# Editing a nanobody against a Ligilactobacillus DUF2829 protein

A phenylalanine on a loop stands out among the many charged residues at this site on the target, a DUF2829 domain-containing protein from Ligilactobacillus. The binder is a nanobody. All structures and outcomes here come from a prediction model and may differ from real binding.

Target sequence: MIEMTIIEAIKAIKDGQAITRKDEIGFGYYIPTDGPGGVEMYEEDGNLLSIRWNPRKDDLIADDWVIVKKITPRKKRYFHN

Starting nanobody: QVQLVESGGGLVRPGGSLRLSCAASGSISSMRPMGWYRQAPGKQRELVARIWDGGSTSYADSVKGRFTISRDNAKNAVYLQMNSLKPEDTAVYYCNAVRIGGTSLKYWGQGTQVTVSS

Backbone model:
């Protein structure tokens, strides 16, 4: 698994992939968007945690970001309200 | 390096409430998710609730609407407010934390007993 900066990960991500910190595998996953909400946050099973993840400074400067396999959002209905 | 110590367990009647606390011996700022797990006799340990450093939460279906997890980074503590308790909530409750960016990744408390019985 290739560890990278957040900038490198965002530039390399493909449709259906997510990024996370290496030590957060199994827990929280992040999907960057160009939408006004910015970065969406999910659990591994696709449950939505946030439509507006706010990174901390240590997230922005970290070099342990990884690209992970497809995260498929579930219970899409929670998003439309 | 960081120790997690749970408290607030006890014996309560069905329909009652308890508030569990998880005190960390050091800063929890590098802990990404923190959470509560529980284990009843003869059952596997199961996730109850998680809270991330930004305040996002998730709950097991069996406790949603009855339990509330909260986190106070300034006090290095995580809490579980348990309302409308049922006998099936009887278990040892464990605090858990996942550190990022360090050599030690996962921390577990020793557990606190919650017993819901008439």
């Amino acid at each position: 698994m290739i560890e990278m900066t957040i900038i490198e990960a965002i530039k390399a991500i493909k449709d259906g992939q997510a990024i996370t910190r290496k030590d957060e595998i199994g827990f929280g996953y992040y999907i960057p968007t160009d939408g006004p909400g910015g970065v969406e946050m999910y659990e591994e099973d696709g449950n939505l945690l946030s439509i507006r993840w706010n990174p901390r400074k240590d997230d922005l400067i970290a070099d342990d970001w990884v690209i992970v396999k497809k995260i498929t959002p579930r219970k899409k209905r929670y998003f439309h309200n | 390096q960081v120790q997690l110590v749970e408290s607030g367990g006890g014996l309560v009647r069905p329909g009652g409430s308890l508030r569990l606390s998880c005190a960390a011996s050091g800063s929890i700022s590098s802990m990404r998710p923190m959470g509560w797990y529980r284990q009843a006799p003869g059952k596997q340990r199961e996730l109850v609730a998680r809270i991330w450093d930004g305040g996002s939460t998730s709950y097991a279906d069996s406790v949603k609407g009855r339990f509330t997890i909260s986190r106070d980074n300034a006090k290095n503590a995580v809490y579980l407010q348990m309302n409308s308790l049922k006998p099936e909530d009887t278990a040892v409750y464990y605090c858990n934390a996942v550190r990022i960016g360090g050599t030690s990744l996962k921390y577990w408390g020793q557990g606190t007993q919650v017993t819901v019985s008439s």

Numbering runs sequentially along each chain, without an antibody numbering scheme. Every edit is to the binder, and each variant is made from and compared with the incumbent, the best design so far.

## Arg32Asn/Trp52Leu

Arg32 in CDR1 forms salt bridges with target Glu24 and Asp59. Trp52 in CDR2 hydrogen-bonds to target Glu24 and rests against Phe27, Gly28, Met41, Glu43 and Leu49. Would Arg32Asn/Trp52Leu be predicted to bind less well than the incumbent?

Result: Yes, far less well, with no reliable placement on the target. Losing either the positive charge or the broad ring could be responsible.

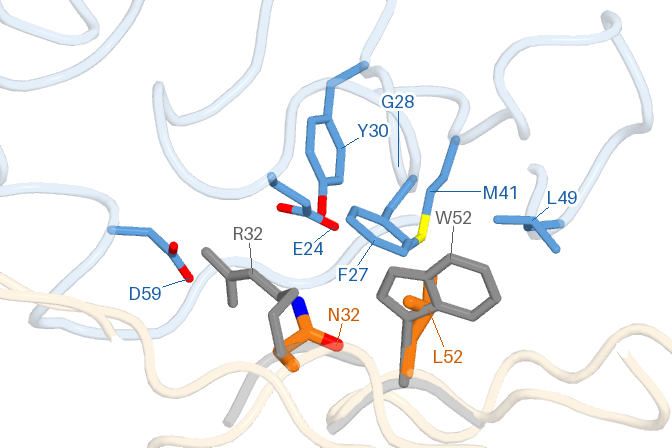
Arg32Asn/Trp52Leu overlaid on the incumbent's pose near target Glu24, Phe27 and Asp59, with old side chains gray, new ones orange and target residues blue. The close-ups each come from a single predicted structure, whose polar contacts are dashed; a bond that most other predictions lack is treated as absent in the text.

## Gly101Tyr

The backbone of Gly101 in CDR3 hydrogen-bonds to target Asp23. In your opinion, does Gly101Tyr push predicted affinity up or down?

Result: Down. The tyrosine only grazes target Arg21 and Asp58, the backbone bond disappears, and binder Trp52 loses touch with target Glu24 and Gly28. The loop may need glycine's flexibility.

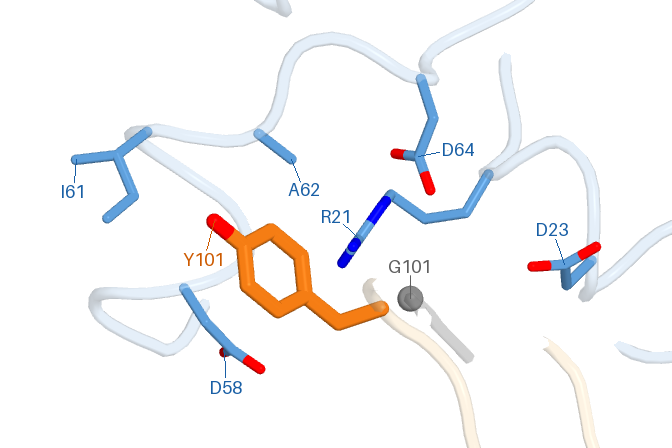
Gly101Tyr near target Arg21, Asp23 and Asp58.

## Asp53Ser

Asp53 in CDR2 forms a salt bridge with target Arg56. Does Asp53Ser raise, lower or preserve modelled binding?

Result: It lowers it sharply, and the model cannot dock the variant with confidence. Short, neutral serine is probably a poor partner for the arginine.

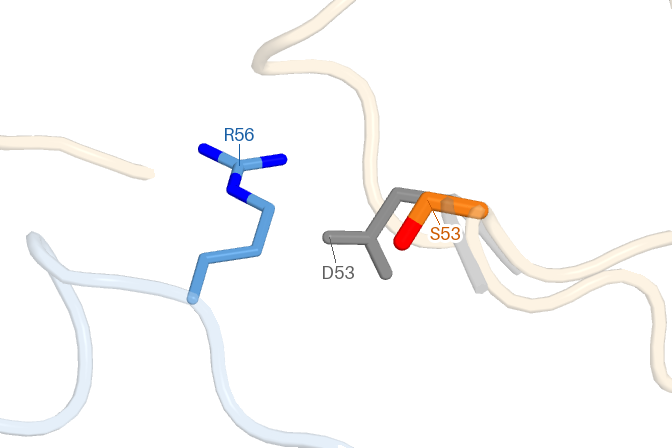
Asp53Ser beside target Arg56.

## Asp53Asn

Suppose the same aspartate, paired with target Arg56, becomes asparagine. What happens to predicted binding?

Result: It weakens, though less than with serine. Asn53 makes only glancing contact with target Arg56. Asparagine keeps roughly aspartate's shape, so the negative charge appears to matter.

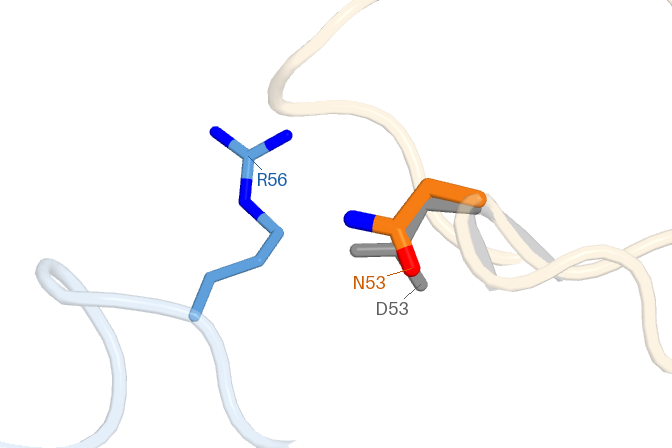
Asp53Asn beside target Arg56.

## Asp53Ser/Ser104Val

Asp53 bridges to target Arg56, while Ser104 in CDR3 has no consistent contact. Is Asp53Ser/Ser104Val expected to bind less well than the incumbent?

Result: Yes, by a wide margin, and its position is uncertain. Asp53Ser does this alone, so valine offers no evident rescue.

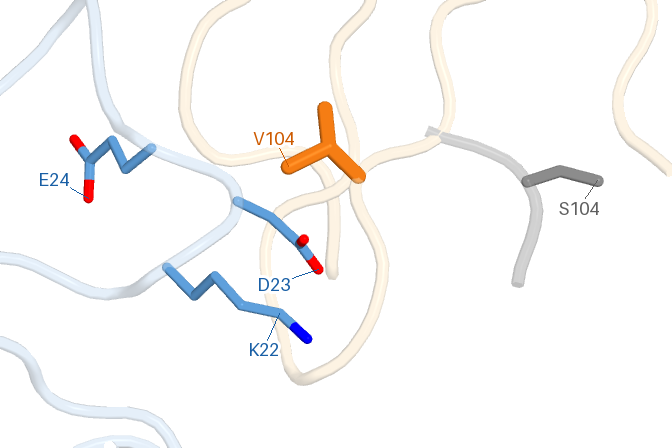
Ser104Val superimposed on the incumbent's pose near target Lys22, Asp23 and Glu24.

## Pro33Met/Arg50Tyr

Pro33 in CDR1 and Arg50 in CDR2 both lie against target Phe27, and Arg50 forms a salt bridge with target Glu43. Which way would you say Pro33Met/Arg50Tyr moves computed affinity?

Result: Far down, with no dependable binding arrangement. Tyrosine's inability to form the salt bridge is a plausible cause, but the methionine may contribute.

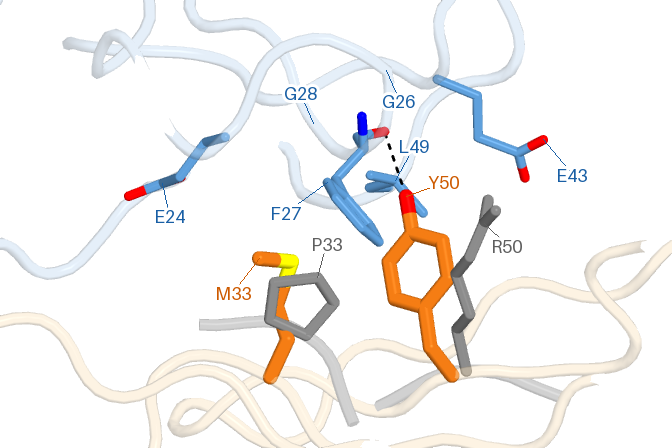
Pro33Met/Arg50Tyr near target Phe27 and Glu43.

## Ser30Thr/Val98Phe

Ser30 in CDR1 makes no lasting contact, and Val98 in CDR3 touches target Phe27. Does Ser30Thr/Val98Phe raise, lower or preserve predicted binding?

Result: It raises it, and this variant becomes the incumbent. Thr30 leans on target Arg56 and takes over the backbone hydrogen bond to it from binder Ser29. Phe98 lies against target Asp23, while binder Trp52 lets go of target Glu24 and Gly28. The larger side chains may fill the interface better, though neither can be credited alone.

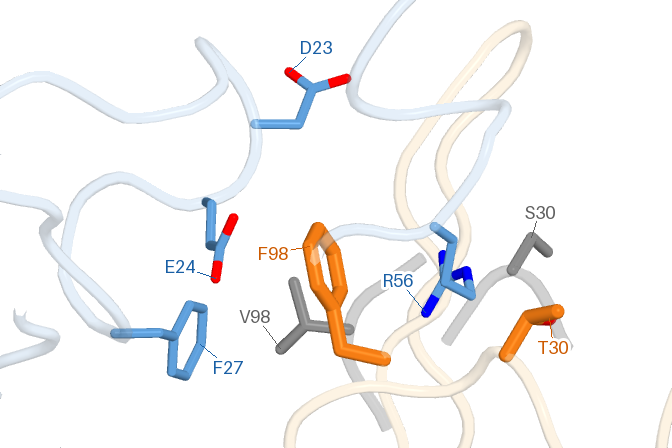
Ser30Thr/Val98Phe with target Asp23, Phe27 and Arg56.

## Ser58Asp

Ser58 in CDR2 hydrogen-bonds to target Glu43. If it becomes aspartate, what is expected to happen to binding?

Result: It weakens greatly, and no convincing complex emerges. A hydrogen-bond donor gives way to a carboxylate, which probably repels the glutamate.

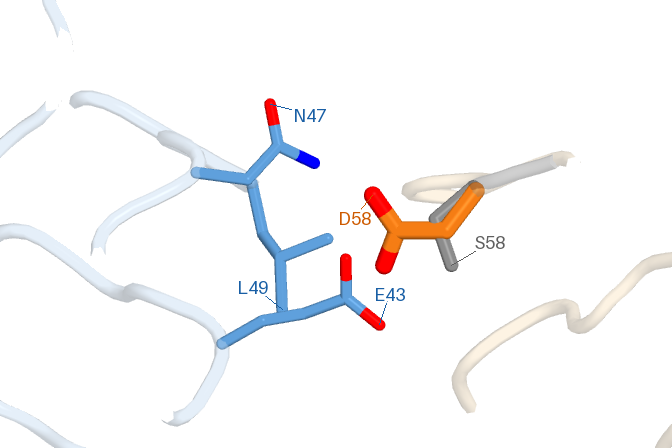
Ser58Asp laid onto the incumbent's pose near target Glu43, Asn47 and Leu49.

## Ser58Thr

Threonine retains a hydroxyl like the one Ser58 offers target Glu43. Would Ser58Thr be predicted to bind less well than the incumbent?

Result: Yes, much less well. Thr58 touches target Glu43 without hydrogen-bonding to it. Binder Arg50 gains a salt bridge to target Glu44, but binder Thr30 stops leaning on target Arg56. The added methyl may misdirect the hydroxyl, though the contacts hardly explain so large a drop.

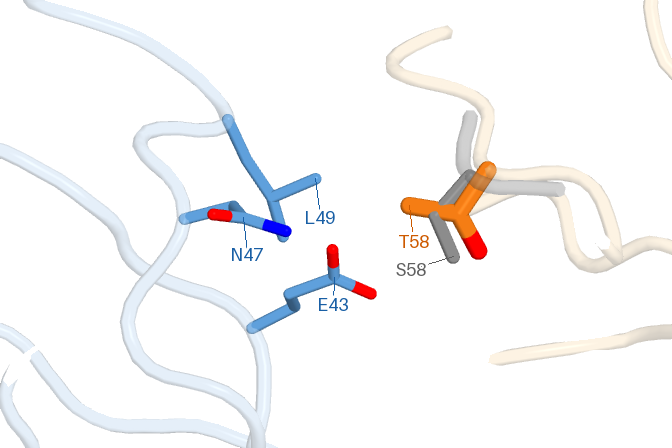
Ser58Thr near target Glu43, Asn47 and Leu49.

## Phe98Lys/Ser104Lys

In the incumbent, Phe98 and Ser104 both touch target Asp23, the serine also making a hydrogen bond. Do you think Phe98Lys/Ser104Lys sends modelled affinity up or down?

Result: Steeply down. Lys98 hydrogen-bonds to the backbone of target Asp23 and touches Phe27, while Lys104 finds no steady partner. Binder Gly101 and Leu105 pick up target Asp23, and Ser29 replaces Thr30 at target Arg56. Neither lysine forms a salt bridge, so the added charges may go uncompensated.

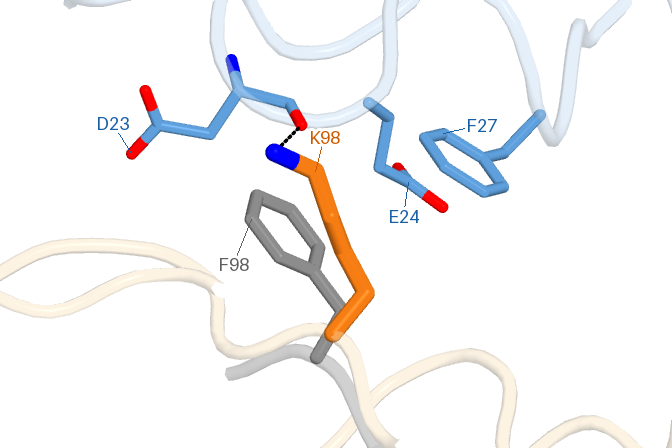
Phe98Lys near target Asp23, Glu24 and Phe27.

## Arg50Leu/Asp53Thr

Arg50 touches target Phe27 and pairs with Glu43, while Asp53 pairs with target Arg56. Does Arg50Leu/Asp53Thr raise, lower or preserve computed binding?

Result: It lowers it drastically, leaving the placement unresolved. Neither replacement can form a salt bridge. Earlier edits suggest the loss at position 53 could suffice, so leucine's share is unknown.

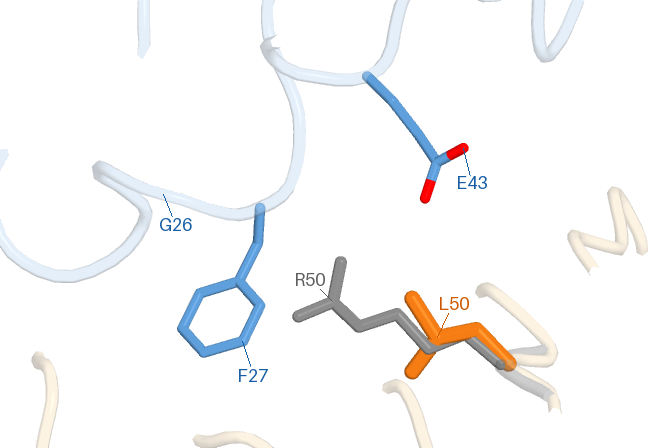
Arg50Leu overlaid on the incumbent's pose near target Gly26, Phe27 and Glu43.

## Pro33Phe

Suppose Pro33, which rests on target Phe27, becomes phenylalanine. How does predicted binding respond?

Result: It improves, and Pro33Phe joins the incumbent. Phe33 also meets target Phe27, probably offering it a broader nonpolar surface. Binder Arg32 gains a hydrogen bond to target Tyr30, and binder Trp52 regains target Gly28. Binder Arg50 leaves target Phe27, and binder Thr30 keeps only its backbone bond to target Arg56.

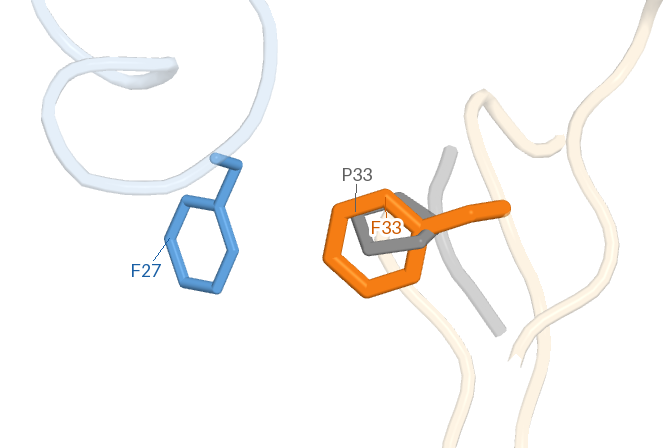
Pro33Phe beside target Phe27.

## Ser56Glu

Ser56 in CDR2 touches target Leu49 and hydrogen-bonds to its backbone. Is Ser56Glu expected to bind less well than the incumbent?

Result: No, it binds better in the model and is carried forward. Glu56 gives up the hydrogen bond but lies against target Met41 and Leu49, so its length may matter more than its charge. Binder Arg50 adds a salt bridge to target Glu44, Trp52 hydrogen-bonds to target Glu43, and Lys106 touches target Phe27. Binder Arg32 releases target Tyr30, and Ile100 releases target Asp23.

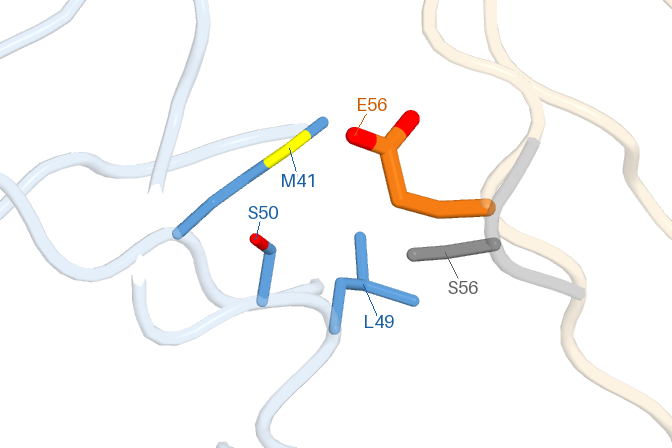
Ser56Glu with target Met41, Leu49 and Ser50.

## Arg32Tyr

Arg32 bridges to target Glu24 and Asp59, but also sits near the like charges of target Arg21 and Arg56. In your view, does Arg32Tyr push predicted affinity up or down?

Result: A long way down, with no trustworthy docked structure. The salt bridges apparently outweigh any repulsion from the neighboring arginines.

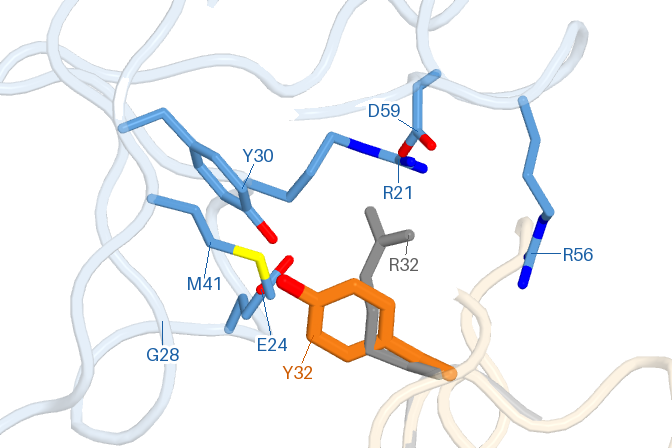
Arg32Tyr superimposed on the incumbent's pose among target Arg21, Glu24, Arg56 and Asp59.

## Trp52Arg

Trp52 spans target Phe27, Gly28, Met41, Glu43 and Leu49, and hydrogen-bonds to Glu43. Does Trp52Arg raise, lower or preserve modelled binding?

Result: It lowers it. Arg52 forms a salt bridge with target Glu24, hydrogen-bonds to Tyr30 and touches Met41. Binder Arg50 loses its bridge to target Glu43, and CDR3 contacts shuffle around target Asp23 and Phe27. The new polar bonds seem unable to replace the ring's broad coverage.

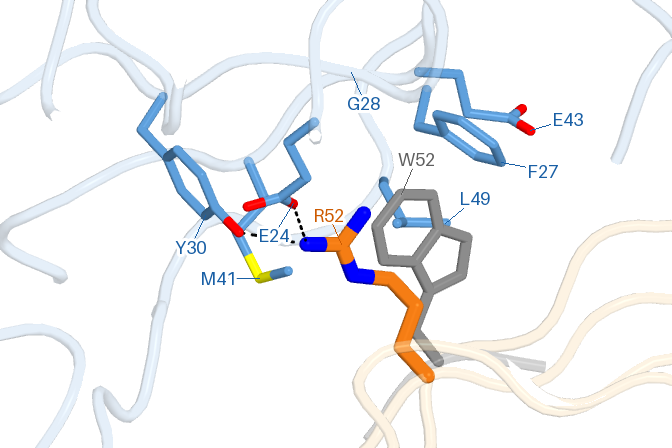
Trp52Arg near target Glu24, Phe27, Tyr30 and Met41.

## Arg32Tyr/Ser58Ala

Arg32 pairs with target Glu24 and Asp59, and Ser58 hydrogen-bonds to target Glu43. If Arg32Tyr/Ser58Ala is introduced, what happens to predicted binding?

Result: It weakens severely, and the model settles on no clear pose. Arg32Tyr alone has that effect, so little can be learned about alanine.

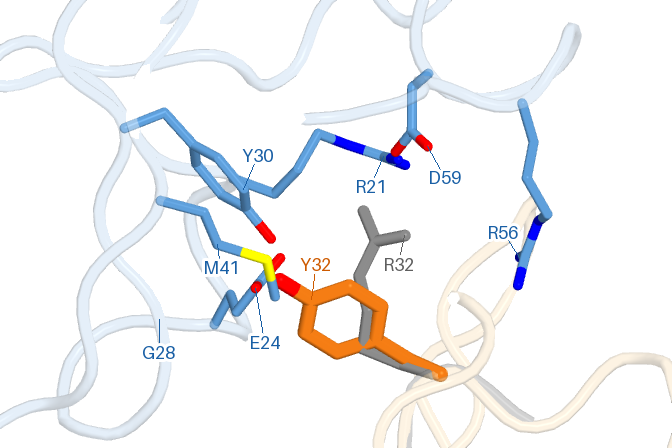
Arg32Tyr laid onto the incumbent's pose near target Glu24, Tyr30 and Asp59.

## Phe33Ile/Ser58Leu

Phe33 lies against target Phe27, and Ser58 offers its hydroxyl to target Glu43. Would Phe33Ile/Ser58Leu be predicted to bind less well than the incumbent?

Result: Yes, less well. Ile33 still touches target Phe27, and Leu58 touches target Glu43 without a hydrogen bond. Binder Arg50 trades its bridge to target Glu43 for contact with Phe27, and binder Thr30 loses its bond to target Arg56. Binder Arg32 and Trp52 gain hydrogen bonds to target Tyr30 and Glu24, respectively. Poorer pairing of Glu43 may explain the decline, as may losing the aromatic ring.

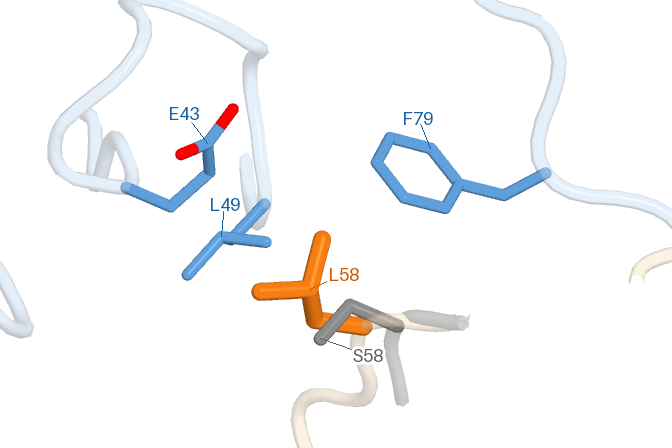
Ser58Leu near target Glu43, Leu49 and Phe79.

## What this target wants

The best design carries Ser30Thr/Pro33Phe/Ser56Glu/Val98Phe. It is predicted to bind far better than the starting nanobody, with a confidently modelled interface.

Final sequence: QVQLVESGGGLVRPGGSLRLSCAASGSISTMRFMGWYRQAPGKQRELVARIWDGGETSYADSVKGRFTISRDNAKNAVYLQMNSLKPEDTAVYYCNAFRIGGTSLKYWGQGTQVTVSS

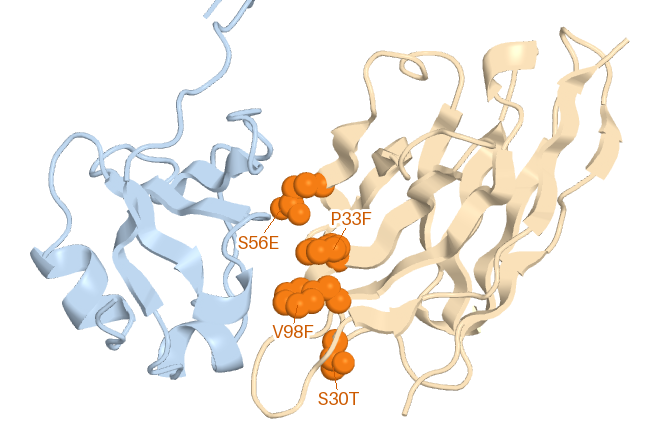
The final complex, with the target pale blue, the binder pale orange and side chains that differ from the start as orange spheres.

The predictions favor broad nonpolar contact around target Phe27, Met41 and Leu49. The binder supplies it with aromatic rings at Phe33 and Trp52 and the long side chain of Glu56. Binder Thr30 at target Arg56 and Phe98 at target Asp23 are favored as a pair.

The predictions also favor matched charges: binder Arg32 with target Glu24 and Asp59, and binder Asp53 with target Arg56. Binder Arg50 pairs with target Glu43 and Glu44, although it is never edited alone. At binder position 58, serine's hydrogen bond to target Glu43 seems to matter, and even threonine is a poor substitute.

The model disfavors neutralizing those charged binder residues, placing an acid at position 58 or replacing the ring of Trp52. In CDR3, it also disfavors tyrosine at 101 and lysines together at 98 and 104.